Antibody Fv replacements against 4a-hydroxytetrahydrobiopterin dehydratase

The target was 4a-hydroxytetrahydrobiopterin dehydratase from Aliicoccus persicus.

Target sequence: MSVMEQVKKLEDKDWVLKNDDLIVKKFTFENHLDGANFAKKVSVYAEAVIHHPEIRIGYKEVTVGWRTYSEDGLTEKDVAGAKATDRLFKVMF

Starting Fv, with VH and VL each numbered sequentially: VH: EVQLVESGGGLVQPGGSLRLSCAASGFTLINYLIHWVRQAPGKGLEWVASILPFIDLTYYADSVKGRFTISADTSKNTAYLQMNSLRAEDTAVYYCARAKNKYTSAYGLAYWGQGTLVTVSS VL: DIQMTQSPSSLSASVGDRVTITCRASQSIGNYLAWYQQKPGKAPKLLIYSASSLQSGVPSRFSGSRSGTDFTLTISSLQPEDFATYYCQQLGHLPLTFGEGTKVEIK

Modelled complex:
């Protein structure tokens, strides 16, 4: 299954494809610290796999964006990152 | 002082099971990637499995997927490798190793146990 | 998967010799490469991390370097305690992969 076919399945999980090279999802929380703690767990995953997302922490929301800057497009690491992000959210809340 | 002590190796028949333990001391297991690395007699090093307990992250070599399960009990500061459906080619010394830094293995595996021998033979 | 091609598989050298061991990665791994020393019956010991950084307690005669996907471990003046097997390991991609090893023997 190609990367783009896998991205299409991620769209069913509310990931949004932007400019064919970035997949983004917003997560919302009951309080601000839950969002910060979620962002930390996503960051720990990024350190473990040596592939880092953009993370934006707003008031009671966190936006996570996966892309591969060294490639023209998304890679398997971005798909794996998105799946890991969803799993972390599900386990924590 | 950081220490890792493996146990649970032994002689087992093909198709059998063993559980290896990696008892950690001198650091808090939850924050580090812990790896199982094996070495068949007279052969090189082969990565087997990894766990980062803080985020329940696990990975497996293709050669052991579906047969081996890595886990951790953070209250006992111990990691485990459950090995099922063992084969002759699983015969090796099994090491557990800790990454140098918290949350990543990017900077190498700085701490190793002395290993435990698993022999799979009829 | 990233293949690590390590050479030579073995070499013979005398105390005082300069020894060079190489690893080549099948694709880019950045600087995420470590070198290990292993003596018979013992666990591996980390020597070099991040391609060229010396691990604490490792003698300065050991050094590492990178050129693209080619990595080198150098022992500037071989000592009696350096006769061992050496492994590289890439840590930039899963699965983590080791080179095949280089046995350094006394001539």
């Amino acid at each position: 299954m190609s990367v783009m076919e896998q991205v299409k399945k991620l769209e069913d999980k509310d990931w949004v494809l932007k400019n064919d090279d970035l997949i983004v999802k917003k997560f919302t929380f009951e309080n601000h610290l839950d969002g910060a703690n979620f962002a930390k767990k996503v960051s720990v995953y990024a350190e473990a796999v040596i592939h880092h997302p953009e993370i934006r922490i707003g008031y009671k929301e966190v936006t996570v964006g996966w892309r591969t800057y060294s490639e023209d497009g998304l890679t398997e690491k971005d798909v794996a990152g998105a799946k890991a992000t969803d799993r972390l959210f599900k386990v924590m809340f | 002082e950081v220490q890792l002590v493996e146990s649970g190796g032994g002689l087992v028949q093909p198709g059998g099971s063993l559980r290896l333990s990696c008892a950690a001391s001198g650091f808090t297991l939850i924050n580090y990637l812990i790896h199982w690395v094996r070495q068949a007699p007279g052969k090189g090093l082969e990565w087997v499995a990894s766990i980062l307990p803080f985020i329940d992250l696990t990975y497996y070599a293709d050669s052991v997927k579906g047969r081996f399960t890595i886990s951790a009990d953070t209250s006992k500061n111990t990691a485990y490798l459950q090995m099922n459906s063992l084969r002759a080619e699983d015969t090796a010394v099994y090491y557990c190793a800790r990454a140098k830094n918290k949350y990543t293995s990017a900077y190498g595996l700085a701490y190793w146990g002395q290993g435990t021998l698993v022999t799979v033979s009829s | 998967d990233i293949q690590m091609t390590q050479s030579p598989s073995s070499l013979s050298a005398s105390v005082g010799d300069r020894v060079t061991i190489t690893c080549r990665a099948s694709q880019s791994i950045g600087n995420y490469l470590a070198w290990y020393q292993q003596k018979p019956g013992k666990a591996p010991k980390l020597l070099i991390y991040s391609a060229s950084s010396l691990q604490s307690g490792v003698p300065s005669r050991f050094s590492g370097s990178r050129s693209g996907t080619d990595f080198t471990l150098t022992i500037s003046s071989l000592q009696p305690e350096d006769f061992a097997t050496y492994y590289c390991q890439q840590l930039g991609h899963l699965p983590l992969t080791f080179g095949e090893g280089t046995k350094v023997e006394i001539k």

All structures and binding outcomes described here were computed predictions, not measurements.

(1) The first mutant combined VH Y103→V/T104→E with VL G92→I. In the starting design, VH Y103 lay against target V44 and shared a main-chain hydrogen bond with target A48, VH T104 contacted target E47 and hydrogen-bonded to its backbone, and VL G92 grazed target I50 and K77. With these replacements, the target was predicted to be held far more weakly. No reliable binding pose emerged, and no single replacement could be blamed. The starting design remained the current lead.

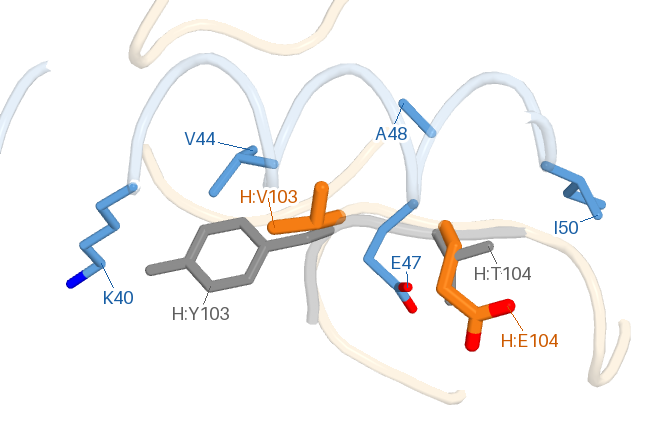
VH Y103→V/T104→E laid onto the starting pose near target V44, E47 and A48, with old side chains gray, new ones orange and target residues blue. Dashes in these pictures mark polar contacts in a single prediction; the text goes by what most predictions agree on, which may be fewer bonds.

(2) VH Y103→W alone enlarged the CDR-H3 ring that rested on target V44. The replacement enhanced predicted affinity, and this mutant became the current lead. The tryptophan kept the V44 contact and the main-chain bond with target A48, and also reached target E47. Its broader ring probably covered more of the helix surface.

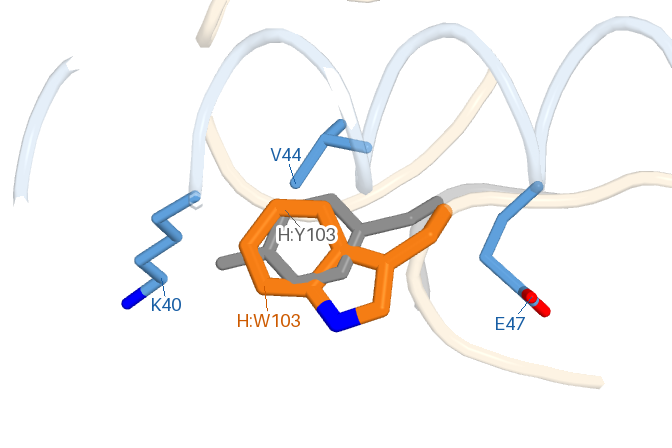
VH Y103→W beside target K40, V44 and E47.

(3) VH L52→G removed a CDR-H2 side chain that only brushed target V44 and A48. The change seemed to hurt modelled binding severely and was dropped. The complex could not be placed with confidence. Despite its slight contact, the leucine may have filled space that supported the neighboring binding residues.

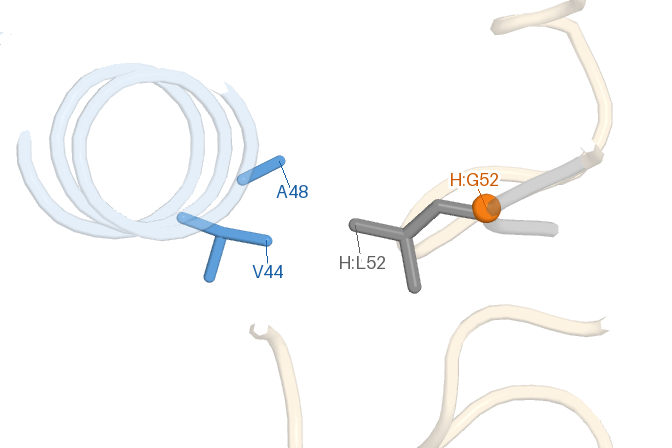
VH L52→G laid onto the earlier pose, with target V44 and A48.

(4) VH L52→F/D56→V/W103→Y altered the same leucine, an aspartate whose backbone hydrogen-bonded to target R87, and the tryptophan lying on target V44 and E47. The set was expected to weaken the complex greatly and was not kept. No dependable pose was obtained. Restoring tyrosine presumably surrendered the earlier gain, but the effects of the other replacements could not be separated.

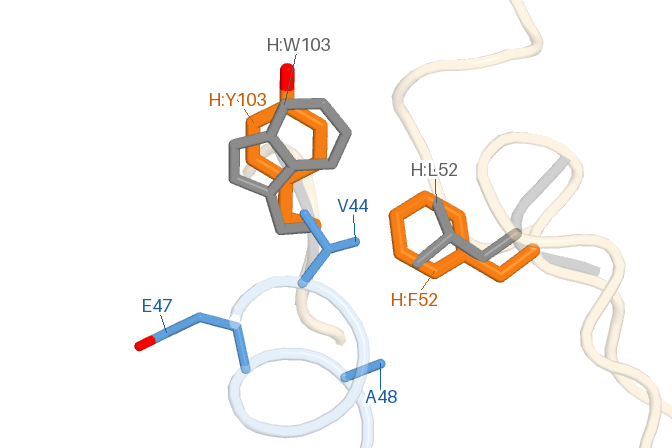
VH L52→F/W103→Y near target V44, E47 and A48.

(5) VH T104→Y was combined with VL Y32→L/H93→E. In the current lead, VH T104 bonded to the backbone of target E47, VL Y32 leaned on target I50, and VL H93 lightly touched target K77. The mutant was predicted to bind far worse and was set aside. Its position on the target was uncertain. Crowding at VH 104 or reduced cover of target I50 may have contributed, although neither was tested alone.

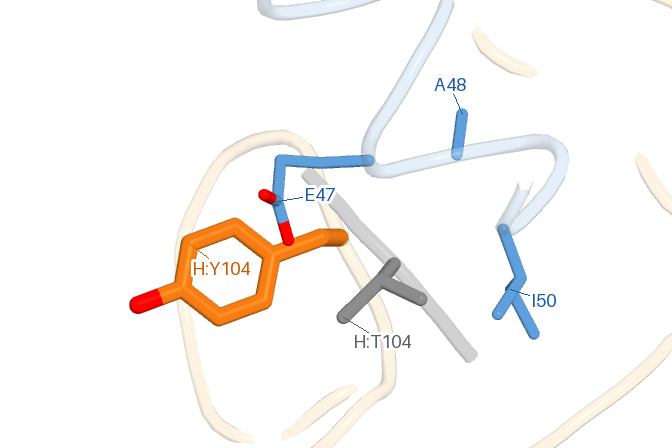
VH T104→Y with target E47, A48 and I50.

(6) The next mutant carried VH F54→Y/D56→L/N101→E. VH F54 lay across target K40, K41 and V44, with its backbone hydrogen-bonded to K41. VH D56 made the backbone bond to target R87, and VH N101 had no persistent target contact. With these replacements, the target was predicted to be held more tightly, and all three entered the current lead. VH Y54 preserved the phenylalanine's interactions, VH L56 only grazed target R87, and VH E101 still lacked a steady partner. These contacts did not explain the gain, which could be assigned only to the set.

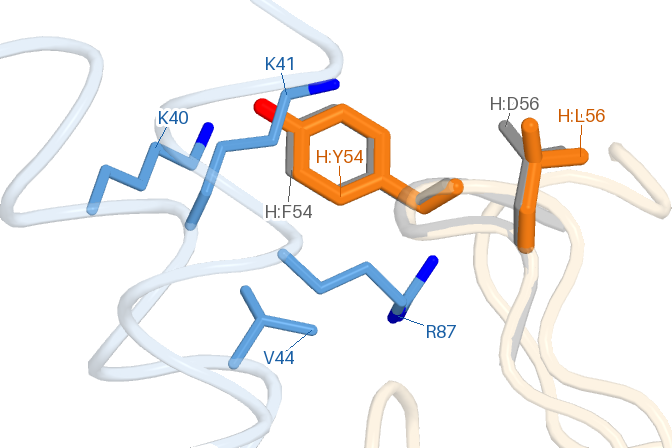
VH F54→Y/D56→L alongside target K40, K41, V44 and R87.

(7) VL G92→D added an acidic side chain in CDR-L3, where glycine had skimmed target I50 and K77. The replacement was roughly neutral for predicted affinity and was not carried forward. The aspartate made glancing contact with target V49 and I50. No salt bridge to target K77 appeared, which may be why the charge brought no benefit.

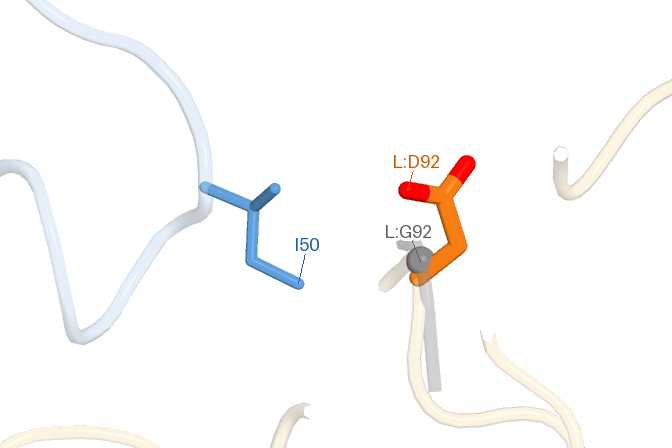
VL G92→D next to target I50.

(8) VL L94→F placed an aromatic ring at a CDR-L3 position that had no consistent contact with the target. The change seemed to help modelled binding and joined the current lead. The phenylalanine just reached target A48. It may have filled a gap at the edge of the interface, although so light a contact gave only a partial explanation.

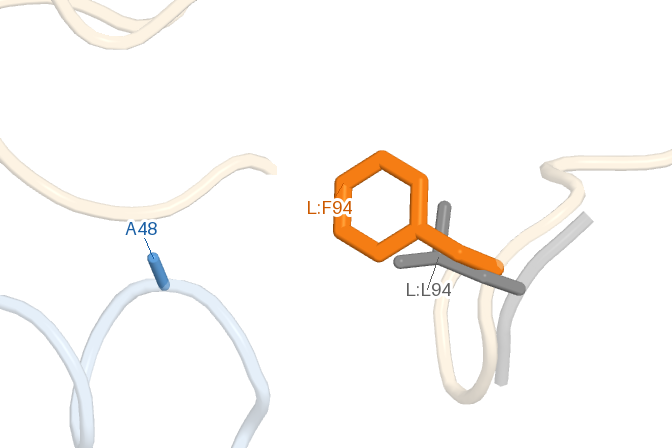
VL L94→F with target A48.

(9) VH L52→W introduced a much larger side chain where leucine lightly met target V44 and A48. This was expected to weaken the complex substantially, and leucine was retained. No trustworthy pose resulted. Together with the glycine mutant, the result suggested a space that needed filling but could not accept a bulky ring.

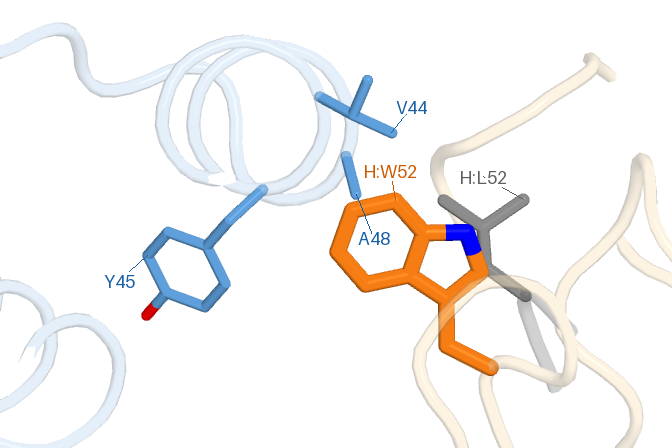
VH L52→W near target V44, Y45 and A48.

(10) VH L33→Y changed the CDR-H1 residue seated against target A48. The mutant was predicted to bind far worse and was discarded. The tyrosine kept that contact and gained a hydrogen bond to the A48 backbone, but VH T104 lost its packing against target E47. Accommodating the longer side chain may have disturbed CDR-H3, at a cost the new bond did not repay.

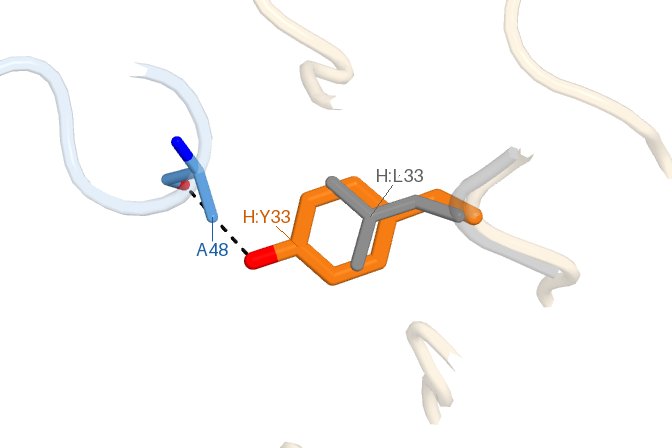
VH L33→Y beside target A48.

(11) VH I55→F replaced an isoleucine nestled among target K41, V44, Y45 and L88, whose backbone in the current lead hydrogen-bonded to target R87. With phenylalanine there, the computed hold on the target was far weaker, so isoleucine stayed. No convincing arrangement of the complex was found. The largely nonpolar recess probably suited a compact, branched side chain better than a rigid ring.

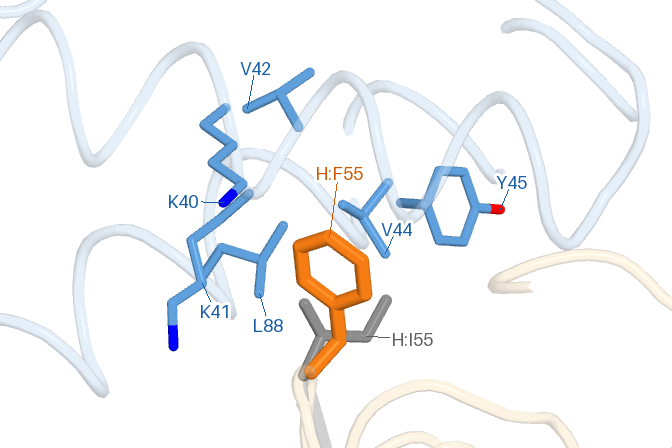
VH I55→F laid onto the earlier pose among target K41, V44, Y45 and L88.

(12) VH L52→D put a carboxylate in place of the leucine bordering target V44 and A48. The replacement sharply reduced predicted affinity and was rejected. The binding geometry was unresolved. Burying a charge beside nonpolar residues would likely be costly, and the replacements at this position together pointed to a need for both leucine's size and its hydrophobicity.

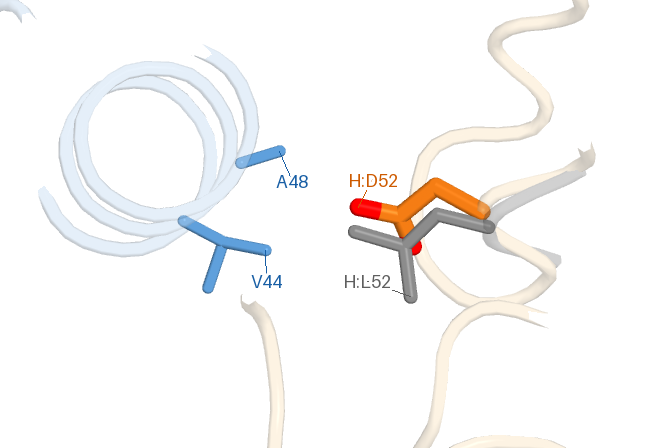
VH L52→D laid onto the earlier pose beside target V44 and A48.

(13) VH L57→R exchanged the leucine resting on target Y45 for a long, basic residue. The change seemed to hurt modelled binding badly and was not adopted. The arginine still lay against Y45 but brought its positive charge close to target R87, and the backbone bond from VH I55 to R87 disappeared. Repulsion between the arginines was a plausible cause.

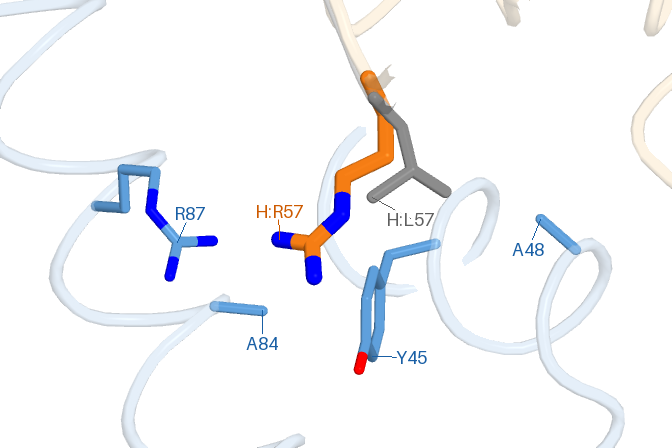
VH L57→R with target Y45, A48, A84 and R87.

(14) VH L33→I/Y54→R/T104→L altered all three VH binding loops. The original residues contacted, respectively, target A48, the target K40, K41 and V44 patch, and target E47. The combination was expected to weaken the complex markedly, leaving the current lead unchanged. Without a reliable pose, the cause stayed open. Arginine may have been repelled by the target lysines, and leucine could not supply threonine's side-chain hydrogen bond.

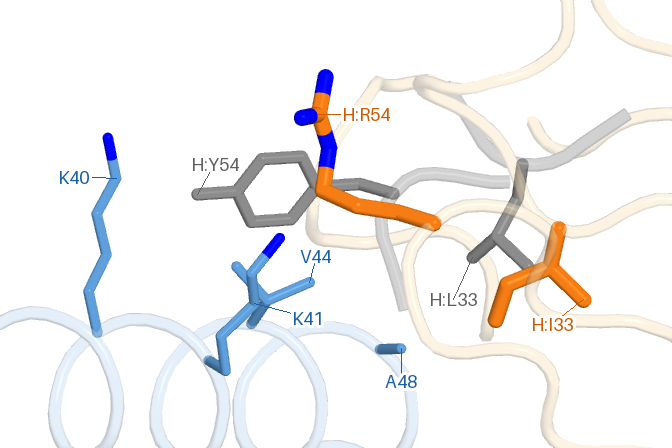
VH L33→I/Y54→R near target K40, K41, V44 and A48.

(15) VH Y54→L was paired with VL G92→A/F94→Y. VH Y54 had covered target K40, K41 and V44, while VL G92 skimmed target V49, I50 and K77, and VL F94 brushed target A48. The mutant was predicted to bind far worse and was not retained. The faint VL contacts persisted, but VH L54 lacked the contact with target K40 and the backbone bond to K41, and VH W103 no longer lay against target E47. Losing the ring at VH 54 may have loosened the fit, although the VL replacements could also have contributed.

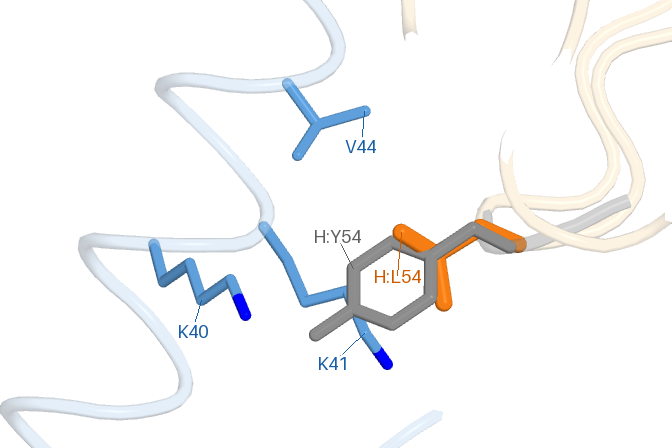
VH Y54→L alongside target K40, K41 and V44.

(16) VH L33→P substituted proline for the leucine touching target A48. With this replacement, the target was predicted to be held more weakly, and leucine was kept. The proline made no lasting target contact. It was probably too short to reach A48 and may also have constrained the CDR-H1 backbone.

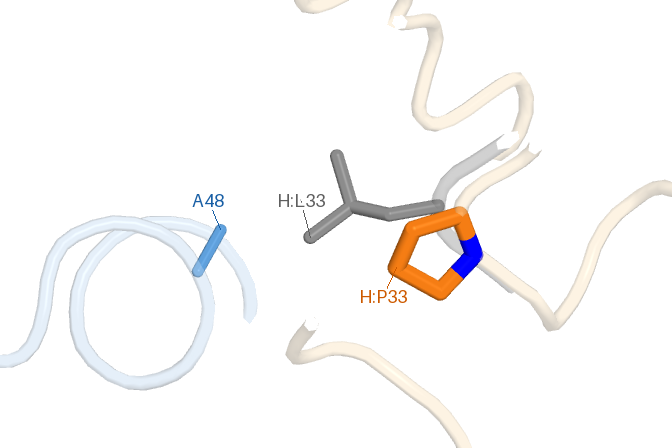
VH L33→P with target A48.

The best design overall was mutant 8, which carried VH F54→Y/D56→L/N101→E/Y103→W and VL L94→F. It was predicted to bind far better than the starting Fv, and its interface was modelled with confidence.

Final sequence: VH: EVQLVESGGGLVQPGGSLRLSCAASGFTLINYLIHWVRQAPGKGLEWVASILPYILLTYYADSVKGRFTISADTSKNTAYLQMNSLRAEDTAVYYCARAKEKWTSAYGLAYWGQGTLVTVSS VL: DIQMTQSPSSLSASVGDRVTITCRASQSIGNYLAWYQQKPGKAPKLLIYSASSLQSGVPSRFSGSRSGTDFTLTISSLQPEDFATYYCQQLGHFPLTFGEGTKVEIK

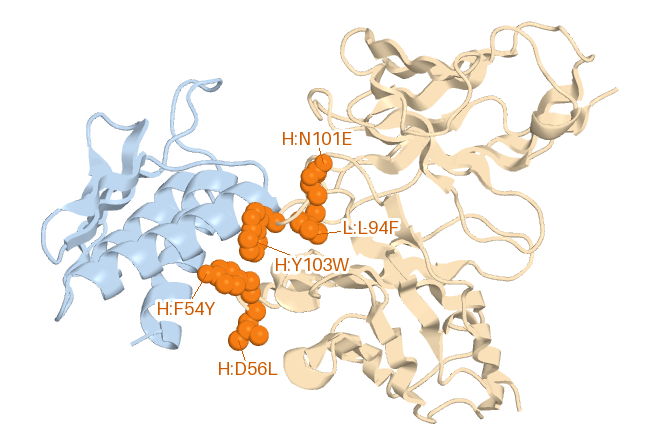
The whole final complex, with the target pale blue, the Fv pale orange and side chains differing from the start as orange spheres.

Overall, the predictions favored a closely fitted, mostly nonpolar surface along target residues K40 to I50. Aromatic rings were preferred at VH 54, over target K40, K41 and V44, and at VH 103, where tryptophan spanned target V44 and E47. Medium-sized aliphatic residues were favored elsewhere in the core: VH L33 on target A48, VH L52 beside target V44 and A48, VH I55 among target K41, V44, Y45 and L88, and VH L57 on target Y45. VH A106 and VL Y32 covered target I50, although neither was varied alone, and phenylalanine was preferred to leucine at VL 94.

Hydrogen bonds complemented this packing. The backbones of VH Y54, I55 and W103 engaged target K41, R87 and A48, respectively, while the small, polar VH T104 bonded to the target E47 backbone and VL H93 to target K77. The predictions argued against large rings at VH 33, 52 and 55, proline at VH 33, glycine or aspartate at VH 52, and positive charge at VH 57 near target R87. They also favored caution with lightly contacting residues, since VH L52 scarcely met the target yet tolerated none of the replacements tried.